Antibody substitutions against a carrier domain from Nocardiopsaceae

The surface covered by this antibody Fv ran across helices and connecting loops of a carrier domain-containing protein from Nocardiopsaceae. It mixed arginines and acidic side chains with small nonpolar patches. Every structure and binding outcome here came from prediction rather than measurement.

Target sequence, possibly one domain of the protein: MPSQNHLPSREEVSAWLAERVARHARLRPQDVEADRPLTDYGLDSVSVFVLCGEFEDRHRVQVEPTSVWEHPTVRTLTDLLMESVAARDTLPSGTSGGDL

Starting design: VH: QVQLQQPGAELVKPGASVRLSCKASGYTFTNYDIYWVRQRPGQGLQSIGGIIQRIDLINFNERFKTKATLTVDKSSSIAYLQLNSLTSEDSAVYYCTRPGPGEPYTGFEYWGQGTLVTVSA VL: DIQMTQTTSSLSASLGDRVTISCRASQDINEYLNWYQQKPDGTVKLLIYYASNLQSGVSSRFSGSGSGTDYSLTIKNLEQEDIATYFCQQVYYSPDTFGGGTKLEIK

Computed backbone of the complex, before any changes:
């Protein structure tokens, strides 16, 4: 059998993002509002790029960097990250190297 | 010597409103969040919400969104919890709390002594 | 809402004992779990934050452990002053939620 599929749910991605934002802003993850601009928490575009890169590495996906520049929130960034998860999920099994 | 001072008790009638105070001292008030926690008689603790003063955010537990209003008076270093349309189910001890500086920034280090709200006809 | 379960609501032990209080989350909370002590007079004190970090000024007789969904608080060399109710709290998911509490009694 192929290895376990560790694709995250939307809830897990949203919580992960909130936790990363909270660490940056010195908050509890539960205090991060899904629809508040990330700049209100002190995250700039570089910080958002770093978060996307962490997600790419964690889940072996590619995230489209240009779409994160237009006033991202936890909700909109979750939407973007879930698109990259969905794209990976639709790949044919047995891609070259067998590594997913 | 951080202190959060709350009145000991409030007796109120059903249908009324009450505003509970939490006077902070021993630190720079606006640098820290203030949270409110409820404990009904014989029951556990339940979060109401908080004010994150550093970024002017009010975060409510959704079940309290219409029941409660959170405010601060920055000049007097007082946080307020207003409870509206009181019923007997609102009878509880209400605590104010402040987080500690320890990282990761998770725990409520300082607690007021709580205000016992009794809703009785 | 994340459900925090402390299956033992009451626990009896003797002075000098080691006791362990359990707390289970309905989902992985990534170690964002705190432990509080509530004395019979209602006074609440933070003991442990972020699963295993001992709060400043708290006795080293207290320790926290766990990950994922399963967490515990250990009290060693039980003393009279440890008579209290102990609550866990998660702060990873909104809203933050507390366990139902475990009341510790000395027999």
């Amino acid at each position: 059998m192929p290895s376990q599929n560790h694709l995250p749910s939307r809830e897990e991605v949203s919580a992960w993002l909130a936790e990363r934002v909270a660490r940056h802003a010195r908050l509890r993850p539960q205090d991060v509002e899904a629809d508040r601009p990330l700049t209100d928490y002190g995250l700039d575009s570089v910080s958002v790029f770093v978060l996307c890169g962490e997600f790419e590495d964690r889940h072996r996906v590619q995230v489209e960097p240009t779409s994160v520049w237009e006033h991202p929130t936890v909700r909109t960034l979750t939407d973007l990250l879930m698109e990259s998860v969905a794209a990976r999920d639709t790949l044919p099994s047995g891609t070259s190297g067998g590594d997913l | 010597q951080v202190q959060l001072q709350q009145p000991g008790a409030e007796l109120v009638k059903p249908g009324a409103s009450v505003r509970l105070s939490c006077k902070a001292s021993g630190y720079t008030f606006t640098n820290y969040d203030i949270y409110w926690v409820r404990q009904r008689p014989g029951q556990g603790l339940q979060s109401i919400g908080g004010i994150i003063q550093r970024i002017d955010l009010i975060n409510f537990n959704e079940r309290f969104k219409t029941k409660a209003t959170l405010t601060v008076d920055k000049s007097s270093s007082i946080a307020y919890l207003q409870l509206n349309s009181l019923t007997s189910e609102d009878s509880a001890v209400y605590y104010c709390t402040r987080p500690g500086p320890g990282e990761p920034y998770t725990g409520f280090e300082y607690w007021g002594q709580g205000t016992l709200v009794t809703v009785s006809a | 809402d994340i459900q925090m379960t402390q299956t033992t609501s009451s626990l009896s032990a003797s002075l000098g004992d080691r006791v362990t209080i359990s707390c289970r989350a309905s989902q992985d909370i990534n170690e964002y779990l705190n432990w509080y002590q509530q004395k019979p007079d209602g006074t609440v004190k933070l003991l442990i934050y972020y699963a295993s970090n001992l709060q400043s000024g708290v006795s080293s007789r207290f320790s926290g452990s766990g990950s994922g969904t399963d967490y515990s608080l250990t009290i060693k060399n039980l003393e009279q002053e440890d008579i209290a109710t102990y609550f866990c709290q998660q702060v990873y998911y909104s809203p933050d939620t507390f366990g139902g509490g475990t009341k510790l009694e000395i027999k």

Numbering runs sequentially along each chain, not by an antibody scheme. Antibody residues are labelled heavy or light, and unlabelled residues belong to the target. At the outset, the heavy chain lay mainly over the stretch from Arg23 to Tyr41, and the light chain over Glu11 to Gln30. Each trial was compared with the working design, initially the starting one.

Trial 1. Heavy Y35K + light S94D was predicted to diminish binding greatly. Heavy Tyr35 in CDR-H1 had lain against Arg28 and Asp31, hydrogen bonding to both, while light Ser94 in CDR-L3 touched Gln30. The variant could not be placed reliably on the target. Losing the ring and putting a positive charge near Arg28 may have hurt, but the substitutions were not tested separately.

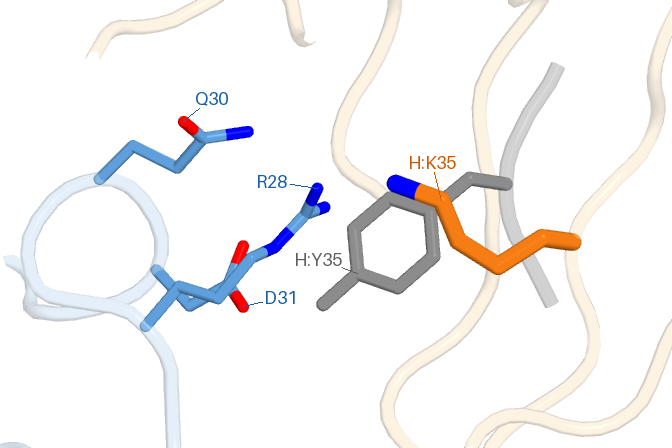
Heavy Y35K with target Arg28, Gln30 and Asp31, showing the old side chain in gray, the new one in orange and the target residues in blue. Only one of the repeated predictions is pictured each time, with dashes for its possible hydrogen bonds; only those that persist from model to model count as bonds in the text.

Trial 2. For light Y92I, the predicted effect was strongly negative. This CDR-L3 tyrosine had spanned Ala15, Glu19 and Pro29, whereas isoleucine reached only Pro29. A short, branched side chain probably could not cover this helical patch.

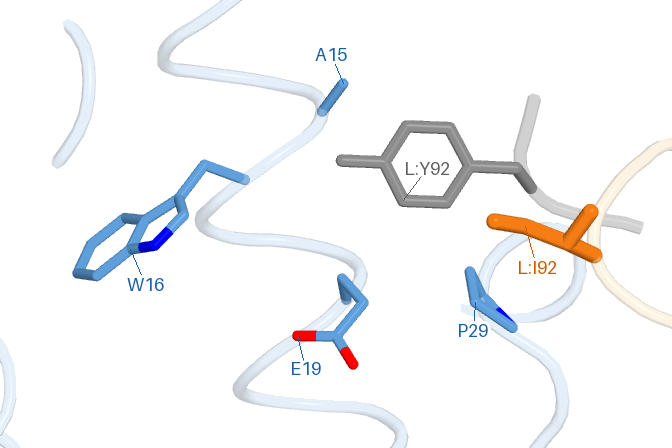
Light Y92I with target Ala15, Trp16, Glu19 and Pro29.

Trial 3. Heavy I55A + light Y32F was predicted to be damaging. In CDR-H2, alanine gave up the isoleucine's contact with Tyr41 and only grazed Leu27 and Arg36. In CDR-L1, phenylalanine still rested against Glu19 and Pro29 but, lacking a hydroxyl, lost the hydrogen bonds to Glu19 and Arg23. Either loss could have contributed.

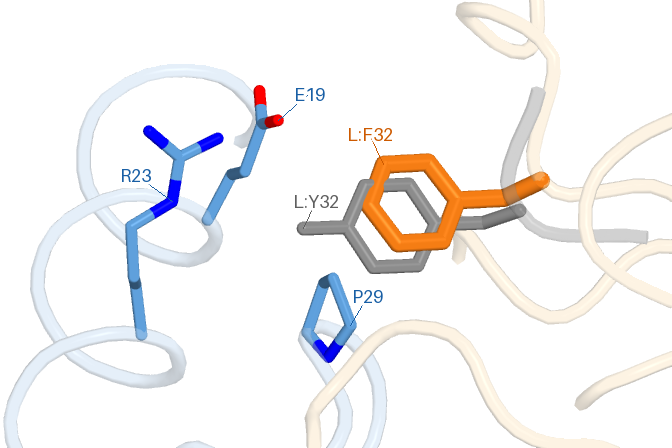
Light Y32F with target Glu19, Arg23 and Pro29.

Trial 4. Heavy N59G was predicted to be tolerated, with little change. The CDR-H2 asparagine had hydrogen bonded to Gln30 and Asp31, while glycine merely brushed Glu33. Those bonds apparently added little, perhaps because water could replace them. The working design kept asparagine.

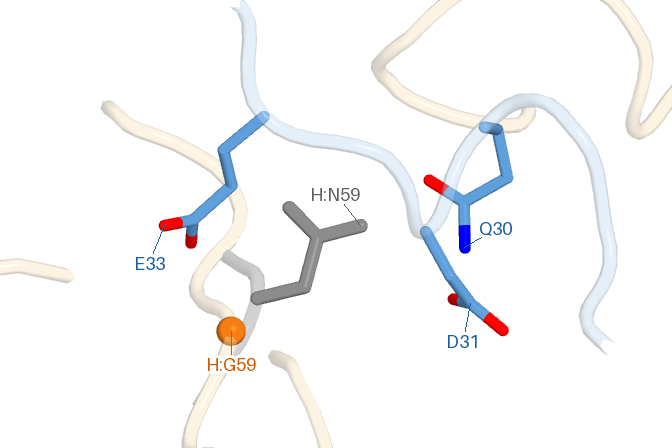
Heavy N59G with target Gln30, Asp31 and Glu33.

Trial 5. Heavy I55F + light V91T was predicted to boost binding. Heavy Phe55 kept the Tyr41 contact and added Leu27, a hydrophobic pairing well suited to a ring. Light Thr91 in CDR-L3 stayed against Arg28, although the valine's backbone hydrogen bond with Gln30 was absent from this model. Neither could be credited alone, and both entered the working design.

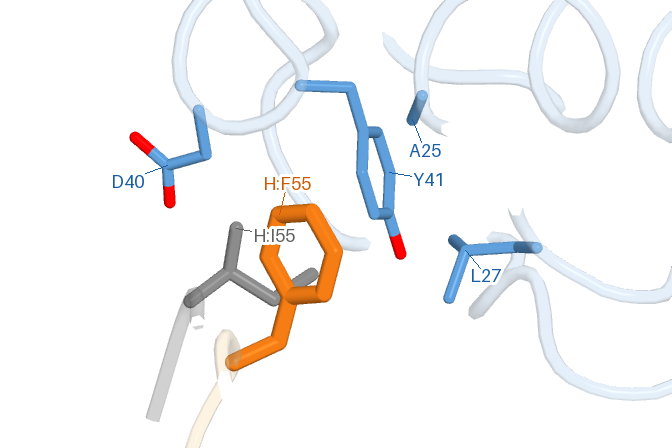
Heavy I55F with target Ala25, Leu27, Asp40 and Tyr41.

Trial 6. With heavy F55Y + heavy N59T, the predicted effect was neutral. Heavy Tyr55 preserved the Leu27 and Tyr41 contacts and added a hydrogen bond to the Ala25 backbone. Heavy Thr59 leaned on Asp31 without the asparagine's bonds to Gln30 and Asp31. The changes may have cancelled or each mattered little, and neither was kept.

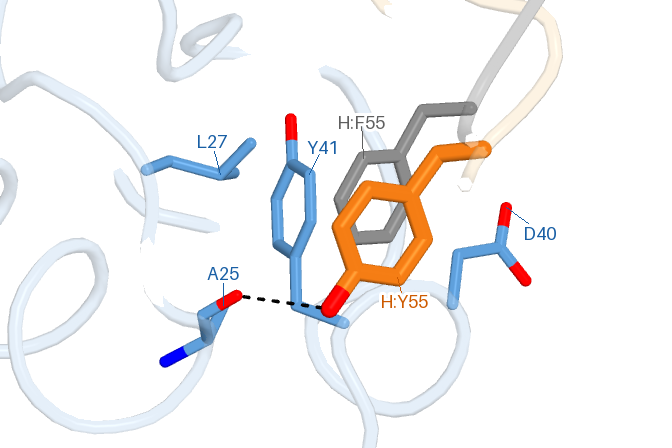
Heavy F55Y with target Ala25, Leu27, Asp40 and Tyr41.

Trial 7. Heavy Y105W + light Y32N was predicted to leave binding about the same. In CDR-H3, tryptophan covered Arg26, Leu27 and Arg28, as tyrosine now did. Light Asn32 lost the hydrogen bond to Glu19 and only skimmed that residue and Pro29. New heavy-chain contacts with Arg26, Asp31 and Arg36 may have compensated. The pair was not retained.

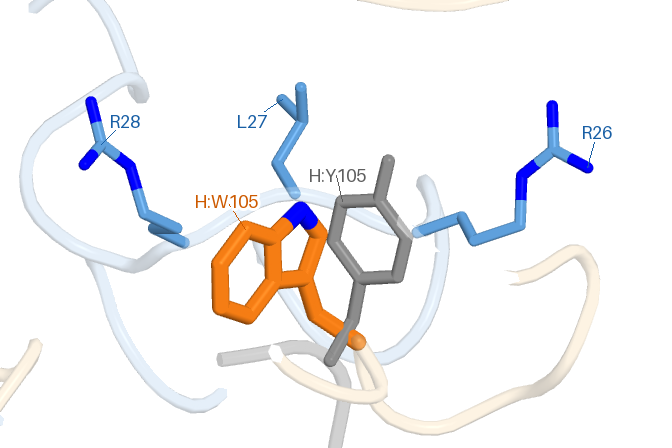
Heavy Y105W with target Arg26, Leu27 and Arg28.

Trial 8. Light Y32I was predicted to diminish binding. Isoleucine held Pro29 but lost both contact and hydrogen bond with Glu19, which bonded to heavy Tyr105 instead. A purely nonpolar side chain may suit this charged spot poorly. Since asparagine had also largely lost Glu19 in a tolerated pair, that contact was not a full explanation.

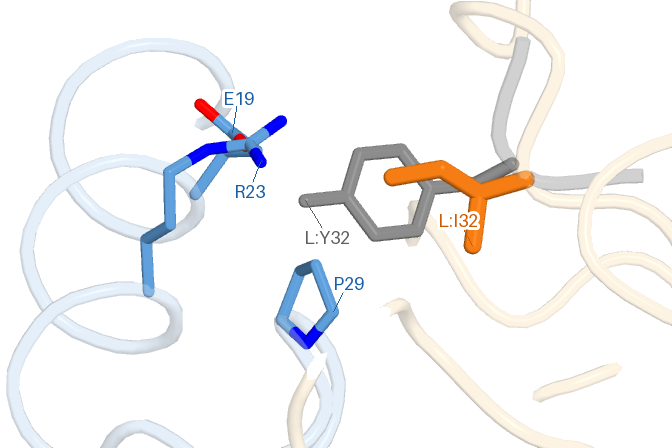
Light Y32I with target Glu19, Arg23 and Pro29.

Trial 9. Heavy N59R + light T91W was predicted to be severely damaging. Heavy Arg59 bonded to the Gln30 backbone and touched Asp31 without forming a salt bridge. Light Trp91 added Pro29 to the threonine's Arg28 contact, but light Tyr92 and light Tyr93 both lost Ala15. The added bulk may have shifted CDR-L3 away from that helix.

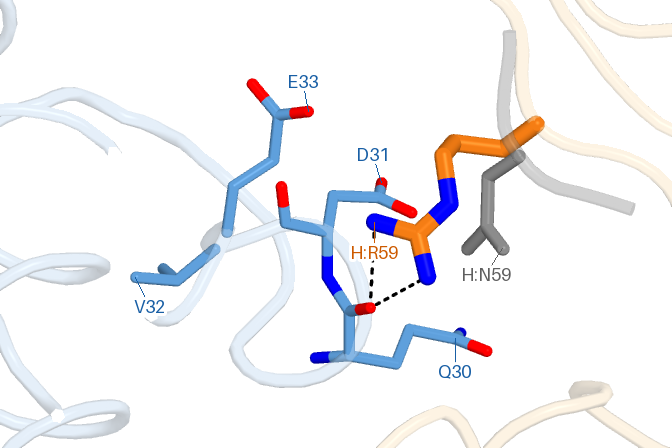
Heavy N59R with target Gln30, Asp31, Val32 and Glu33.

Trial 10. The predicted effect of heavy I52R + light Y92M was negative. In CDR-H2, arginine kept the isoleucine's Asp31 contact, bonded to its backbone and formed a salt bridge with Glu33. Light Met92 still spanned Ala15, Glu19 and Pro29, exchanging the tyrosine's hydrogen bonds to the Ala15 and Trp16 backbone for a backbone bond with Gln30. These contacts did not clearly explain the decline.

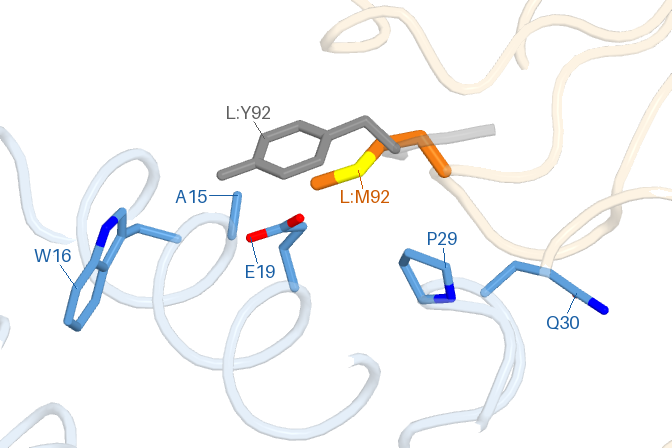
Light Y92M with target Ala15, Trp16, Glu19, Pro29 and Gln30.

Trial 11. Heavy N31W + light S94H was predicted to be advantageous. In CDR-H1, tryptophan retained the backbone hydrogen bond to Arg26 and also lay against that residue, a favorable setting for an aromatic ring. Light His94 hydrogen bonded to both the side chain and backbone of Gln30, which serine had only touched. Either could have helped, and both joined the working design.

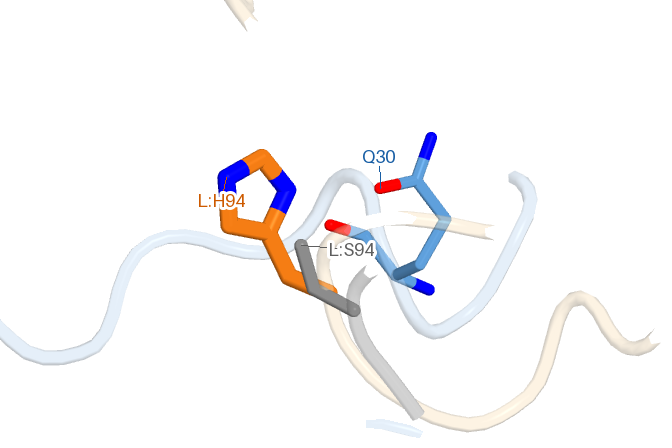
Light S94H with target Gln30.

Trial 12. For heavy I58F + heavy F108S, the prediction was diminished binding. Heavy Ile58 in CDR-H2 had only grazed Glu33, and phenylalanine there bonded to Arg36 through its backbone alone. In CDR-H3, serine gave up the ring's contact with Arg28 and found no lasting partner. Heavy Trp31 also lost Arg26, so poorer coverage of these arginines was a plausible cause.

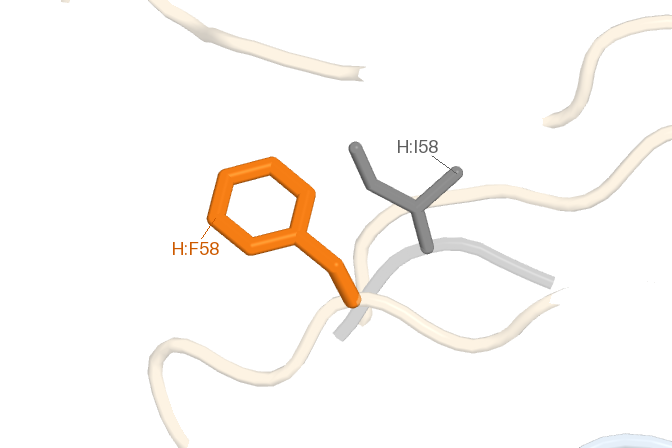
Heavy I58F, with no target residue near enough to be drawn.

Trial 13. Heavy I52M + heavy Y105F was predicted to diminish binding sharply. Heavy Met52 touched Asp31 just as isoleucine had. Heavy Phe105, however, met Arg23 instead of the tyrosine's Arg26 and Leu27, and heavy Trp31 lost Arg26. The hydroxyl may have helped position the ring, a role tryptophan's polar nitrogen might share, though methionine could not be excluded as the cause.

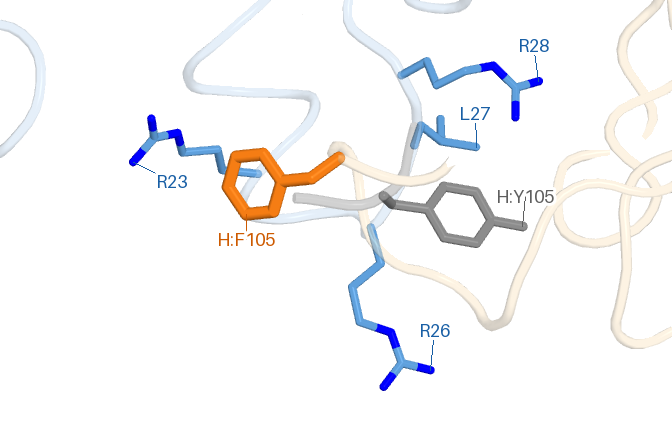
Heavy Y105F with target Arg23, Arg26, Leu27 and Arg28.

Trial 14. Light Y93N + light D96I had a strongly negative predicted effect. In CDR-L3, the tyrosine had covered Glu11 and Ala15, while the aspartate formed a salt bridge with Arg28 and a hydrogen bond with Gln30. No trustworthy complex emerged for the variant. Losing the ring, the charge partner or both could have been responsible.

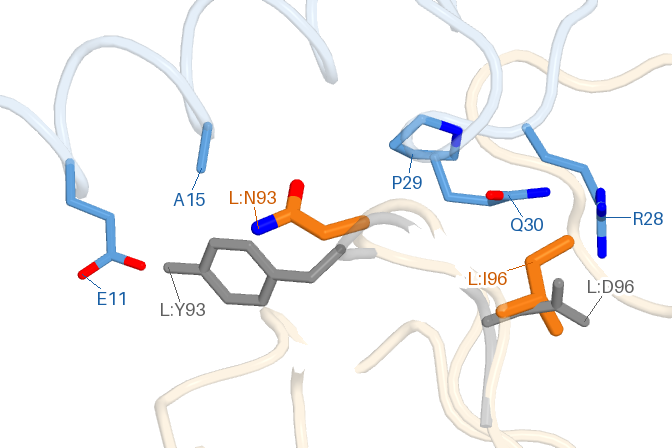
Light Y93N + light D96I, overlaid on the earlier design's pose, with target Glu11, Ala15, Arg28, Pro29 and Gln30.

Trial 15. Light Y92M alone was predicted to be tolerated, without a gain. Methionine matched the tyrosine's coverage of Ala15, Glu19 and Pro29 and added a backbone bond with Gln30, suggesting that reach mattered more than aromaticity. This pointed toward heavy I52R as the liability in trial 10, although the background had since changed. Tyrosine stayed.

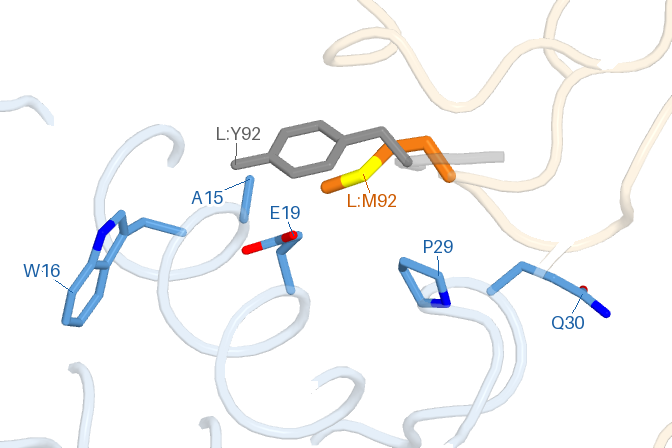
Light Y92M with target Ala15, Trp16, Glu19, Pro29 and Gln30.

Trial 16. Heavy F108I + light Y93R was predicted to be damaging. Light Arg93 kept the Ala15 contact, replaced the ring's Glu11 contact with a salt bridge and hydrogen bonded to Ser14. Heavy Ile108 scarcely reached Arg28, while heavy Tyr35 lost its close contact there and heavy Trp31 left Arg26. As in trial 12, removing the heavy Phe108 ring may have unsettled this region.

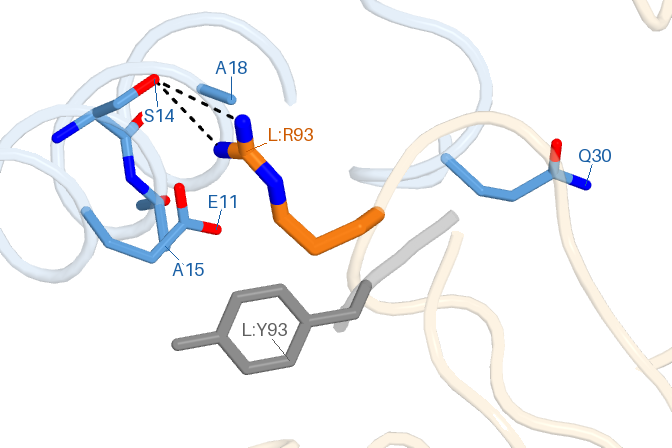
Light Y93R with target Glu11, Ser14, Ala15, Ala18 and Gln30.

Trial 17. For heavy L57Y, the predicted effect was positive. In the working design, this CDR-H2 leucine had rested only against Arg36. Tyrosine lay against both Glu33 and Arg36 and hydrogen bonded to Tyr41 and the Asp31 backbone. A ring with a polar tip evidently suited this site, despite the light chain losing some bonding to Gln30. The substitution was carried forward.

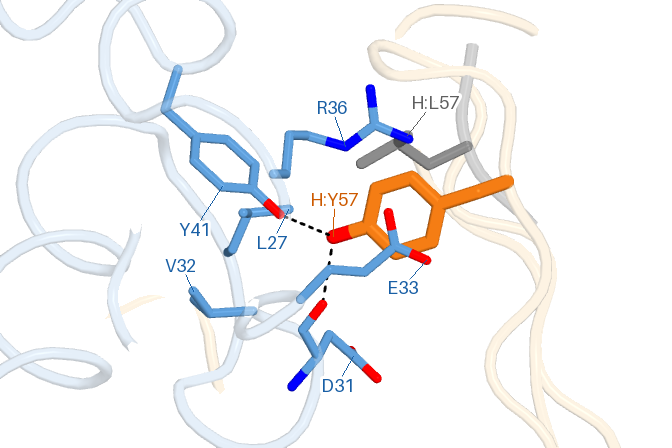
Heavy L57Y with target Leu27, Asp31, Val32, Glu33, Arg36 and Tyr41.

Trial 18. Heavy Y105E + light Y92F was predicted to diminish binding. Heavy Glu105 formed a salt bridge with Arg23 but abandoned Arg26, Leu27 and Arg28, and light Asp96 lost its salt bridge with Arg28. Light Phe92 retained the tyrosine's contacts with Ala15, Glu19 and Pro29. The glutamate was therefore the likelier cause, though it was not isolated.

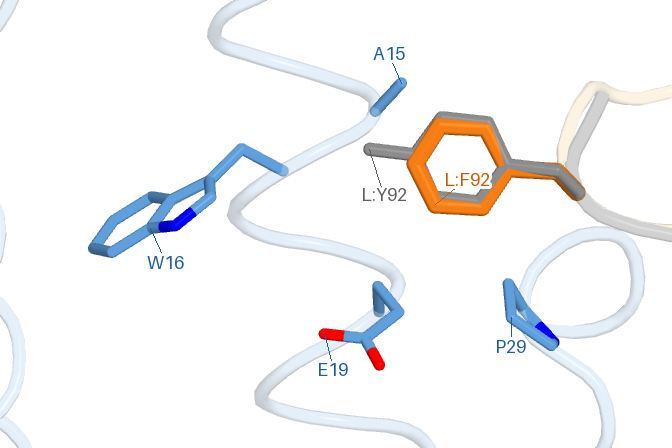
Light Y92F with target Ala15, Trp16, Glu19 and Pro29.

The best design overall came from trial 17 and carried heavy N31W + heavy I55F + heavy L57Y + light V91T + light S94H. Its interface was modelled with confidence, and it was predicted to bind far better than the starting design.

Final design: VH: QVQLQQPGAELVKPGASVRLSCKASGYTFTWYDIYWVRQRPGQGLQSIGGIIQRFDYINFNERFKTKATLTVDKSSSIAYLQLNSLTSEDSAVYYCTRPGPGEPYTGFEYWGQGTLVTVSA VL: DIQMTQTTSSLSASLGDRVTISCRASQDINEYLNWYQQKPDGTVKLLIYYASNLQSGVSSRFSGSGSGTDYSLTIKNLEQEDIATYFCQQTYYHPDTFGGGTKLEIK

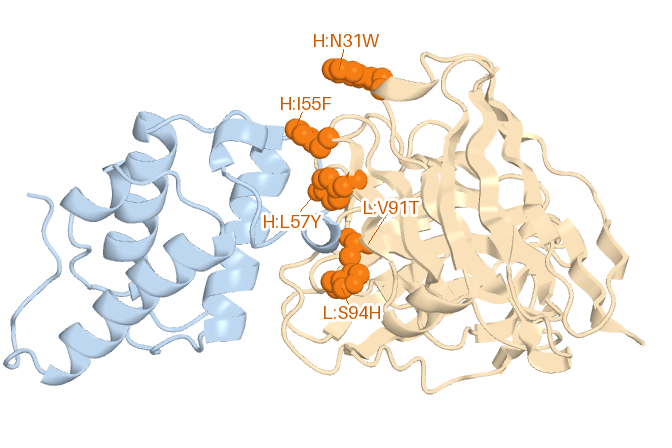
The whole final complex, with the target in pale blue, the antibody in pale orange and side chains that differ from the start as orange spheres.

The predictions favored aromatic coverage of the Arg26 to Arg28 loop: tryptophan at heavy 31, tyrosine at heavy 35, tyrosine or possibly tryptophan at heavy 105, and phenylalanine at heavy 108, with light Asp96 opposite Arg28. They also favored a ring at heavy 55 against Leu27 and Tyr41, and tyrosine at heavy 57 beside Glu33 and Arg36. On the light chain, they supported tyrosine at 32 and 93, a compact residue at 91, a long one such as tyrosine or methionine at 92, and histidine at 94 facing Gln30. Much of this rested on paired substitutions, with the most direct evidence at heavy 57, light 32 and light 92.

Heavy 59 accepted small side chains, and heavy 52 appeared best left as isoleucine. The predictions argued against isoleucine at light 32 or 92, added bulk at heavy 59 and light 91 together, and trading ring contacts for charges. None of the variants that introduced a new salt-bridging side chain was predicted to bind better.